Researcher: The target is signal peptidase I from Streptomycetaceae: MHTAELVYLAGLTLTFSVIASCTYFVRVVSESMAPTLLVDDRLLVIRRAVLTRCFPARGQIVVFTADAKNPEGGSSRRRMVKRVAATGGDSILVGDDFLADGGYEPKRVDVPAGGLYVLGDNRQVSRDSREYGCIPSRQVTGLVVLVVWPPRRARVVR

The starting design is a 64-residue minibinder: DSDDYAEPVYDPELVAYVVDPFVKKHEKQFKKIGLNDKQIKKIKKFLIKRMYSIYKKQRKEFKQ

This is the structural model for those sequences.
Amino acid sequence: MHTAELVYLAGLTLTFSVIASCTYFVRVVSESMAPTLLVDDRLLVIRRAVLTRCFPARGQIVVFTADAKNPEGGSSRRRMVKRVAATGGDSILVGDDFLADGGYEPKRVDVPAGGLYVLGDNRQVSRDSREYGCIPSRQVTGLVVLVVWPPRRARVVR
Amino acid sequence: DSDDYAEPVYDPELVAYVVDPFVKKHEKQFKKIGLNDKQIKKIKKFLIKRMYSIYKKQRKEFKQ
Repeated sequence: MHTAELVYLAGLTLTFSVIASCTYFVRVVSESMAPTLLVDDRLLVIRRAVLTRCFPARGQIVVFTADAKNPEGGSSRRRMVKRVAATGGDSILVGDDFLADGGYEPKRVDVPAGGLYVLGDNRQVSRDSREYGCIPSRQVTGLVVLVVWPPRRARVVR
Repeated sequence: DSDDYAEPVYDPELVAYVVDPFVKKHEKQFKKIGLNDKQIKKIKKFLIKRMYSIYKKQRKEFKQ
């Protein structure tokens, strides 16, 4: 009851304290990541500060901040959630419905070092790198790892 | 009516949703060291309170 219990409690307390110090929660406000993330989903995000290797990587869902004008032309700071489609040194083909008179031609985007090309999973409604180009990787604040709430949607995010 | 963004959330109920599955997954290990259901529930509440305190402190330091 005493010594073994106290050691186990101390270990759990330390473990969860570290987790809390390295994470934060956000609520999804837009439909841009549907159906992967739905409006009102609560997410657990790992802070960038504790992510040193292989971050950001292709396929990860990231939280980033944008200055007033970059994503929407508004005057306030925003936190966005998008999927990394390409990282610095990569190339990605992006299609546009129409670019020239009578034609459709996929455009190749070479992602610069220190940049990320990000897309929403809901391509029809998402405003992402297709409109505003690559974002600096320094704007990323964390990695989305879980849907925590609602309970019926609780899962590891891919 | 909403922007393309996510909002920070500081709610003890969310902390419970992180802690509860872990406690349930390790329930057999707790019982092996002699804890009963009442003690396990008390540990869970303590962990939730501790984690929430850390998140709440971060909210004060984290200026958006």

Where does it sit?

Modeller: A short binder strand pairs with the target's strand around Phe25 and Arg27, while the preceding loop lies near Ser32, Arg78 and Lys82. Two binder helices cover the target's helix from Tyr8 to Ala20. All structures and binding effects here are predictions, as none of these binders has been made or tested.

Researcher: Take the binder replacements Asp3Met, Asp4Ser and Pro8Lys. The aspartates form salt bridges with the target's Arg78 and Lys82 respectively, and Pro8 rests against Arg79.

Modeller: The set is predicted to be harmless, and the start remains the current lead. Met3 meets the target's Met80, Ser4 meets Arg78, and Lys8 reaches Tyr24 beside the like-charged Arg79. New packing may offset the lost salt bridges.

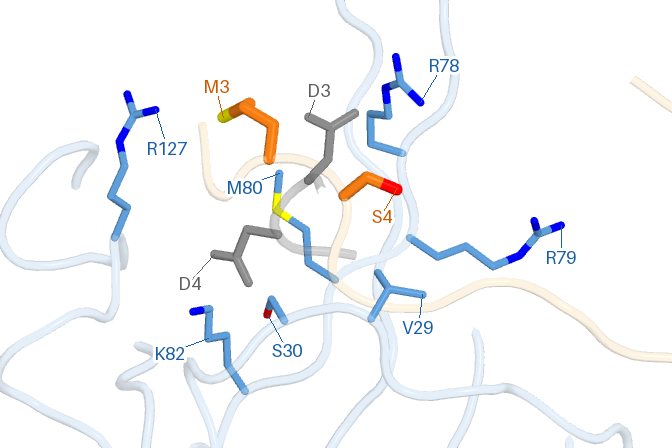
Asp3Met and Asp4Ser near the target's Arg78, Met80 and Lys82, with old side chains gray, new ones orange and target residues blue. In every panel, a dashed line is a polar contact in that particular model; a bond that most other predictions lack is treated as absent in the text.

Researcher: What about Tyr5Glu? This loop tyrosine touches the target's Val29 and shares a backbone hydrogen bond with it.

Modeller: It ranks better and becomes the current lead. Glu5 keeps that bond, adds hydrogen bonds to the target's Ser32 and the backbones of Arg79 and Val81, and takes over the Lys82 salt bridge from the binder's Asp4. A carboxylate probably suits this polar, positive spot better than a ring.

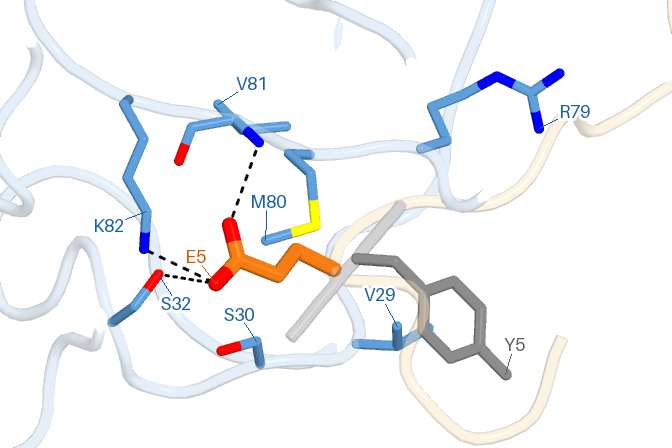
Tyr5Glu among the target's Val29, Ser32, Val81 and Lys82.

Researcher: And Tyr55Gln, in the second helix? The tyrosine lies against the target's Ala20 and Phe25 and hydrogen-bonds to Thr23.

Modeller: That design underperforms in silico. Gln55 still touches Phe25 and bonds to Ala20's backbone, but the Thr23 bond and Ala20 packing disappear, which may be the cost.

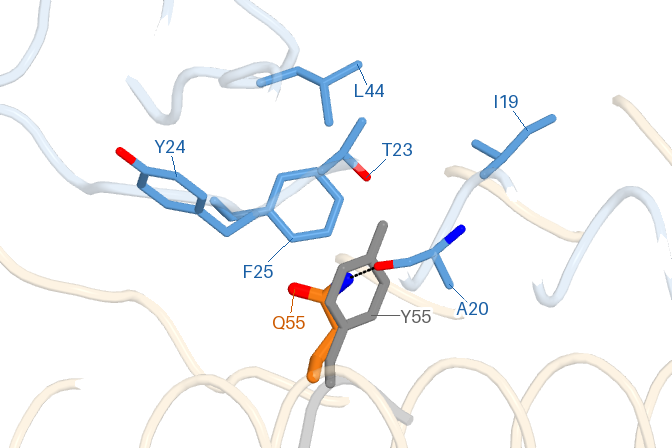
Tyr55Gln beside the target's Ala20, Thr23 and Phe25.

Researcher: Suppose Tyr55Lys comes with Asp3Tyr and Lys63Asn. Tyr55 and Asp3 have the contacts described, and Lys63 has no lasting partner.

Modeller: The design ranks worse. Lys55 bonds to the target backbone at Ala20 and Thr23 but leaves Phe25, while Tyr3 and Asn63 only graze arginines. The binder's Ala6 also loses its backbone bond to Arg79. No single replacement can be blamed.

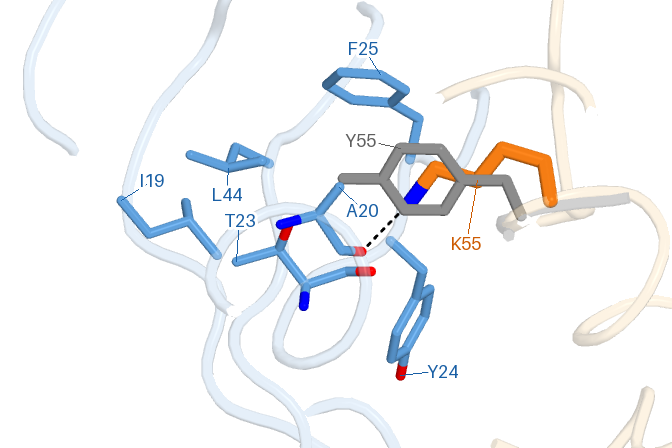
Tyr55Lys near the target's Ala20, Thr23 and Phe25.

Researcher: How do Glu7Tyr, Leu14Tyr and Ile54Thr fare? Glu7, on the strand, forms a salt bridge with the target's Arg27. In the helices, Leu14 touches Phe25, Arg42 and Trp149, and Ile54 touches Ser17 and Ala20.

Modeller: Together they are predicted to be very harmful. Tyr7 keeps the backbone pairing but loses the salt bridge, Tyr14 adds a hydrogen bond to Arg42, and Thr54 trades Ser17 for Ser21. The lost charge pair is one plausible cause.

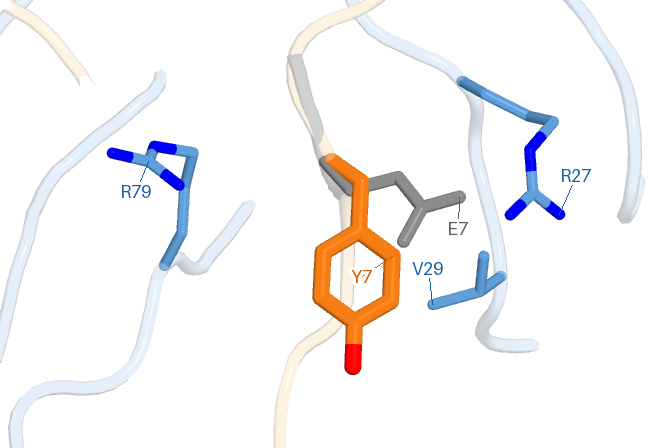
Glu7Tyr beside the target's Arg27 and Val29.

Researcher: What if Leu14Tyr accompanies Asp4Thr and Phe62Gln instead? Asp4 now bonds to the backbone of the target's Arg79, and Phe62 leans on Tyr24.

Modeller: This ranks far worse. Thr4 keeps its bond and Tyr14 again bonds to Arg42, but Gln62 lets go, and the binder's Glu61 loses a salt bridge with Arg47. Both large drops share Tyr14, so its bulk may be unwelcome, though it never appears alone.

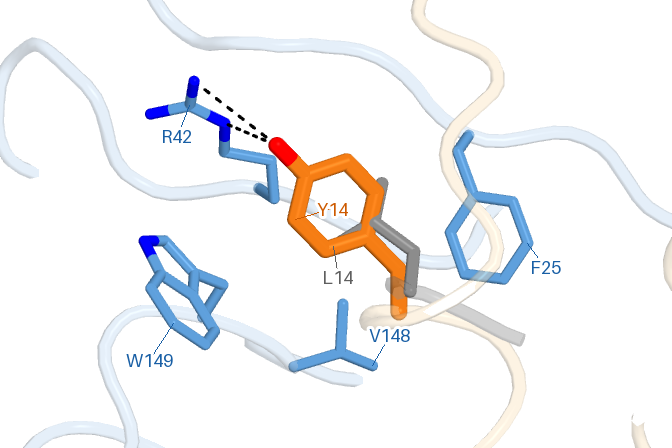
Leu14Tyr among the target's Phe25, Arg42 and Trp149.

Researcher: What does Asp3Tyr do by itself, in place of the salt bridge to the target's Arg78?

Modeller: It is predicted to be harmless. Tyr3 lies against Arg78, and the binder's Ala6 loses its bond to Arg79. Both lost interactions seem dispensable here, and the lead is unchanged.

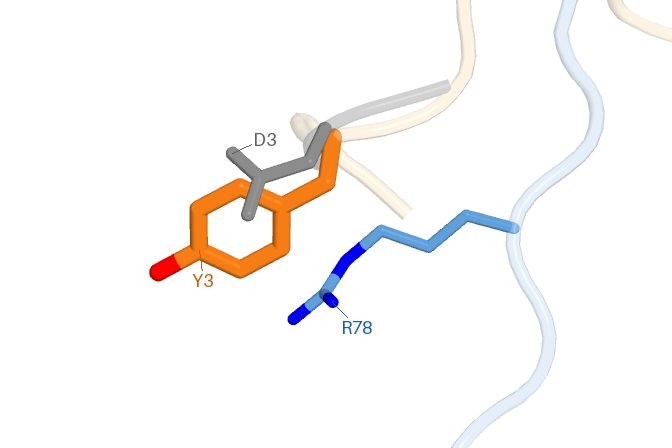
Asp3Tyr next to the target's Arg78.

Researcher: And Pro8Ile, where the strand's proline touches the target's Arg79?

Modeller: It ranks about level, so it is not kept. Isoleucine suits strands and reaches Tyr24 as well as Arg79, but the extra packing apparently adds little.

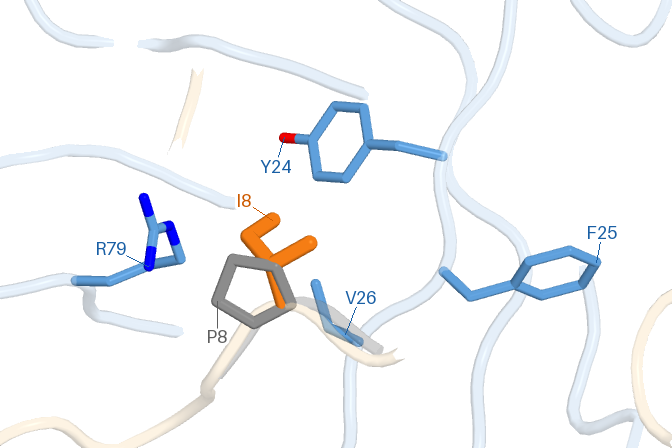
Pro8Ile near the target's Tyr24 and Arg79.

Researcher: Now combine Pro8Ile, Val15Ile and Tyr55Lys. Val15, in the first helix, only brushes the target's Phe25, and the other positions start as before.

Modeller: This design outperforms the current lead in silico, and all three replacements carry forward. Ile8 touches Tyr24 and Arg79, and Ile15 stays peripheral. Lys55 bonds to the backbones of Ala20 and Thr23 and to Thr23's side chain, this time retaining Phe25. Its amine may suit the carbonyls at the helix end while its stem meets the ring. The binder's Asp11 also gains a salt bridge with Arg42. The credit belongs to the combination, since Lys55 ranks worse in other company.

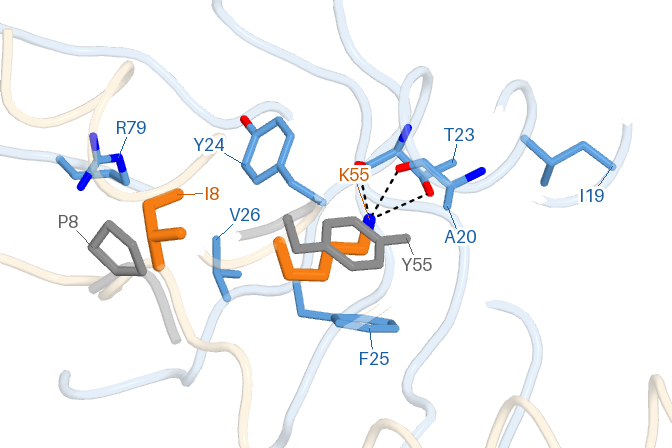
Pro8Ile and Tyr55Lys near the target's Ala20, Thr23, Tyr24, Phe25 and Arg79.

Researcher: What of Asp3Tyr, Asn36Ser and Lys63Asn? Asp3 touches the target's Arg78, while the other two have no stable contacts.

Modeller: The ranking hardly moves, and the lead stays. Tyr3 adds contact with the target's Pro71, Ser36 stays clear, and Asn63 skims Arg79. These positions are probably too peripheral to matter much.

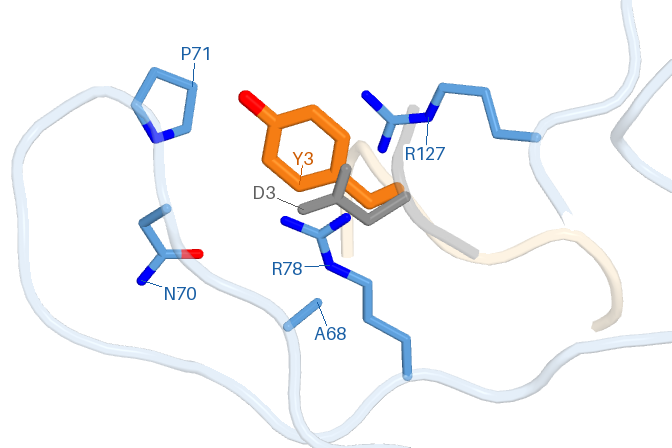
Asp3Tyr near the target's Pro71 and Arg78.

Researcher: Consider Glu5Arg, Phe30Tyr and Phe46Tyr. Glu5 holds the target's Ser32 and Lys82. On the helices, Phe30 touches Tyr8, Leu9 and Leu12, and Phe46 touches Thr13.

Modeller: The set is predicted to be harmful. Arg5 keeps only the backbone bond to Val29 and brings positive charge near Arg78. Tyr30 loses Tyr8, and Tyr46 scarcely reaches Thr13. Charge reversal is a likely culprit, though hydroxyls on this greasy face could contribute.

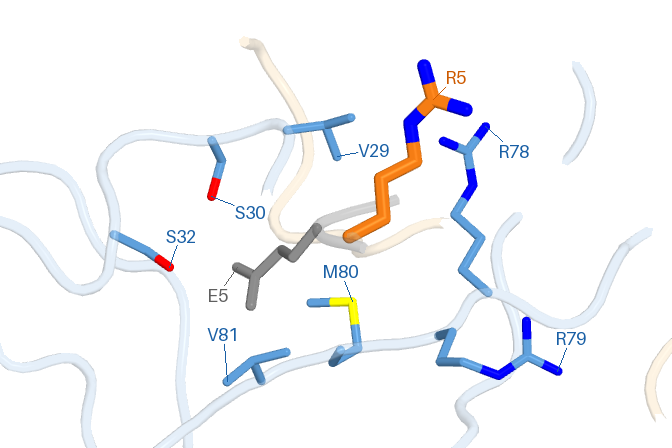
Glu5Arg near the target's Val29, Ser32 and Arg78.

Researcher: And Ser2His? That serine has no regular contact with the target.

Modeller: It is predicted to be harmless and is not adopted. Histidine finds no steady partner either, presumably because this end lies outside the interface.

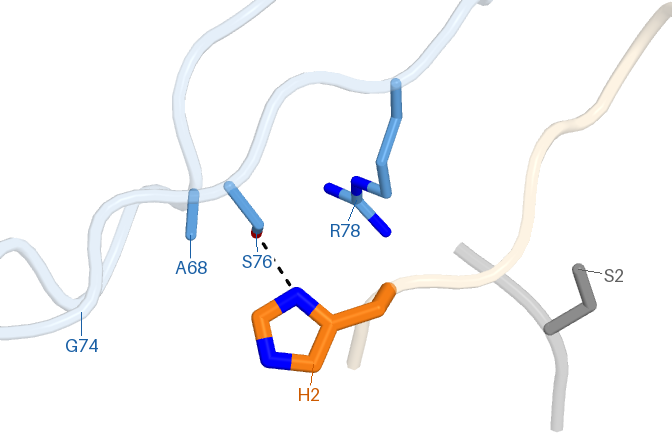
Ser2His near the target's Ser76 and Arg78, with the old binder laid onto the new pose.

Researcher: How about Asp3Ile, Ala6Asn and Leu47Arg? Asp3 touches the target's Arg78, strand residue Ala6 touches Val26 and pairs with Arg79, and Leu47 in the second helix meets Phe16.

Modeller: The design underperforms badly in silico. Its placement is too uncertain for contacts to explain why. Asparagine might crowd the strand, or arginine might bury a charge in the hydrophobic face.

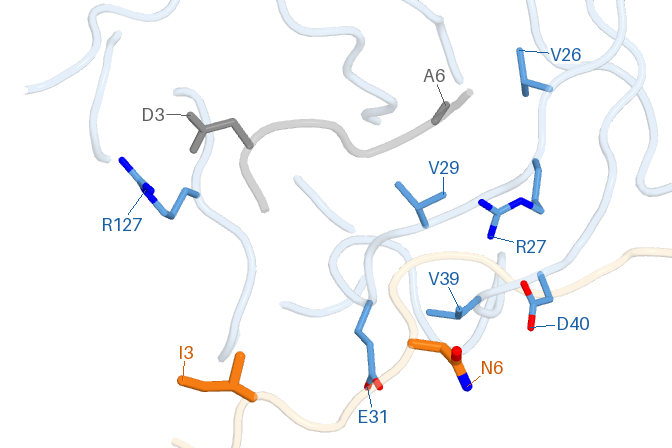
Asp3Ile and Ala6Asn near the target's Val26, Arg27 and Val29, with the variant laid onto the earlier design's pose.

Researcher: What happens with Lys63Asn alone, given that the lysine makes no sustained contact?

Modeller: It ranks much the same, leaving the lead in place. Asn63 only grazes the target's Arg79, probably too lightly to count.

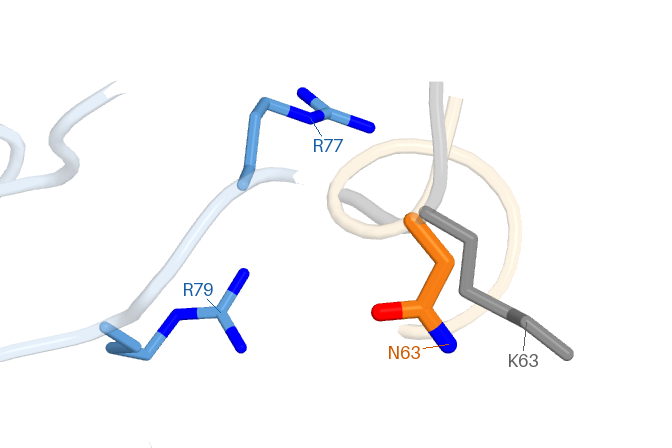
Lys63Asn near the target's Arg77 and Arg79.

Researcher: Take Asp20Ser, Lys55Tyr and Gln58Ala. Asp20 has no target partner, Lys55 holds Ala20, Thr23 and Phe25, and Gln58 bonds to the target backbone at Ala20, Ser21 and Thr23.

Modeller: That ranks worse. Ser20 remains unengaged. Tyr55 touches Ala20, Tyr24 and Phe25 and bonds to Thr23, but positions 55 and 58 both lose their bonds to the backbone. The Asp11 salt bridge with the target's Arg42 also goes. Either loss might matter.

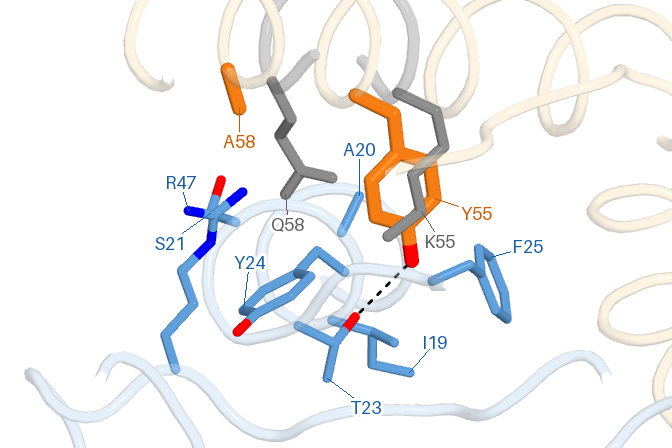
Lys55Tyr and Gln58Ala near the target's Ala20, Ser21, Thr23 and Phe25.

Researcher: And Gln58Ala by itself, at the glutamine making those backbone bonds?

Modeller: It is predicted to be harmless, and the lead stands. Ala58 merely brushes the target's Tyr24 and Arg47, so those bonds seem expendable while Lys55 remains. The previous drop therefore probably involves Lys55Tyr or Asp20Ser, perhaps in combination with Gln58Ala.

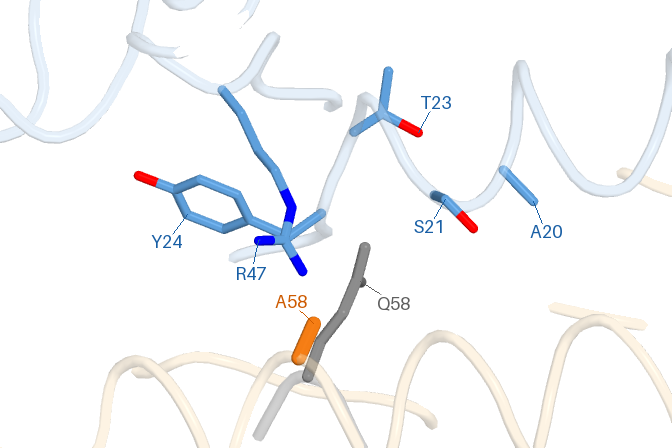
Gln58Ala near the target's Ala20, Ser21, Thr23 and Arg47.

Researcher: Which design is best overall?

Modeller: The one carrying Tyr5Glu, Pro8Ile, Val15Ile and Tyr55Lys. It ranks far better than the start, with a confidently predicted interface: DSDDEAEIVYDPELIAYVVDPFVKKHEKQFKKIGLNDKQIKKIKKFLIKRMYSIKKKQRKEFKQ

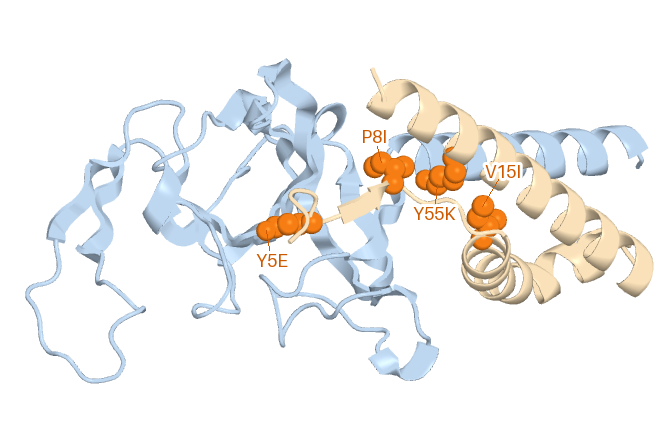
The final complex, with the target pale blue, the binder pale orange and side chains that differ from the start as orange spheres.

Researcher: So what does this target want from a binder?

Modeller: The predictions most clearly favor glutamate at binder position 5, facing the target's Ser32 and Lys82. The best design also pairs positions 6 to 9 with the target backbone, using a small Ala6 and a hydrophobic Ile8, and sets acidic Glu7 and Asp11 against Arg27 and Arg42. Nonpolar residues at 14, 22, 30, 46, 47, 51 and 54 cover the target's helix and Phe25. Position 55 seems to need a side chain reaching both Thr23 and Phe25, with lysine favored alongside Ile8 and Ile15. Positions 2, 3, 36, 58 and 63 tolerate the replacements tried.

The predictions argue against glutamine at 55. From combined replacements only, they also caution against arginine at 5 or 47, asparagine at 6, and tyrosine at 7 or 14.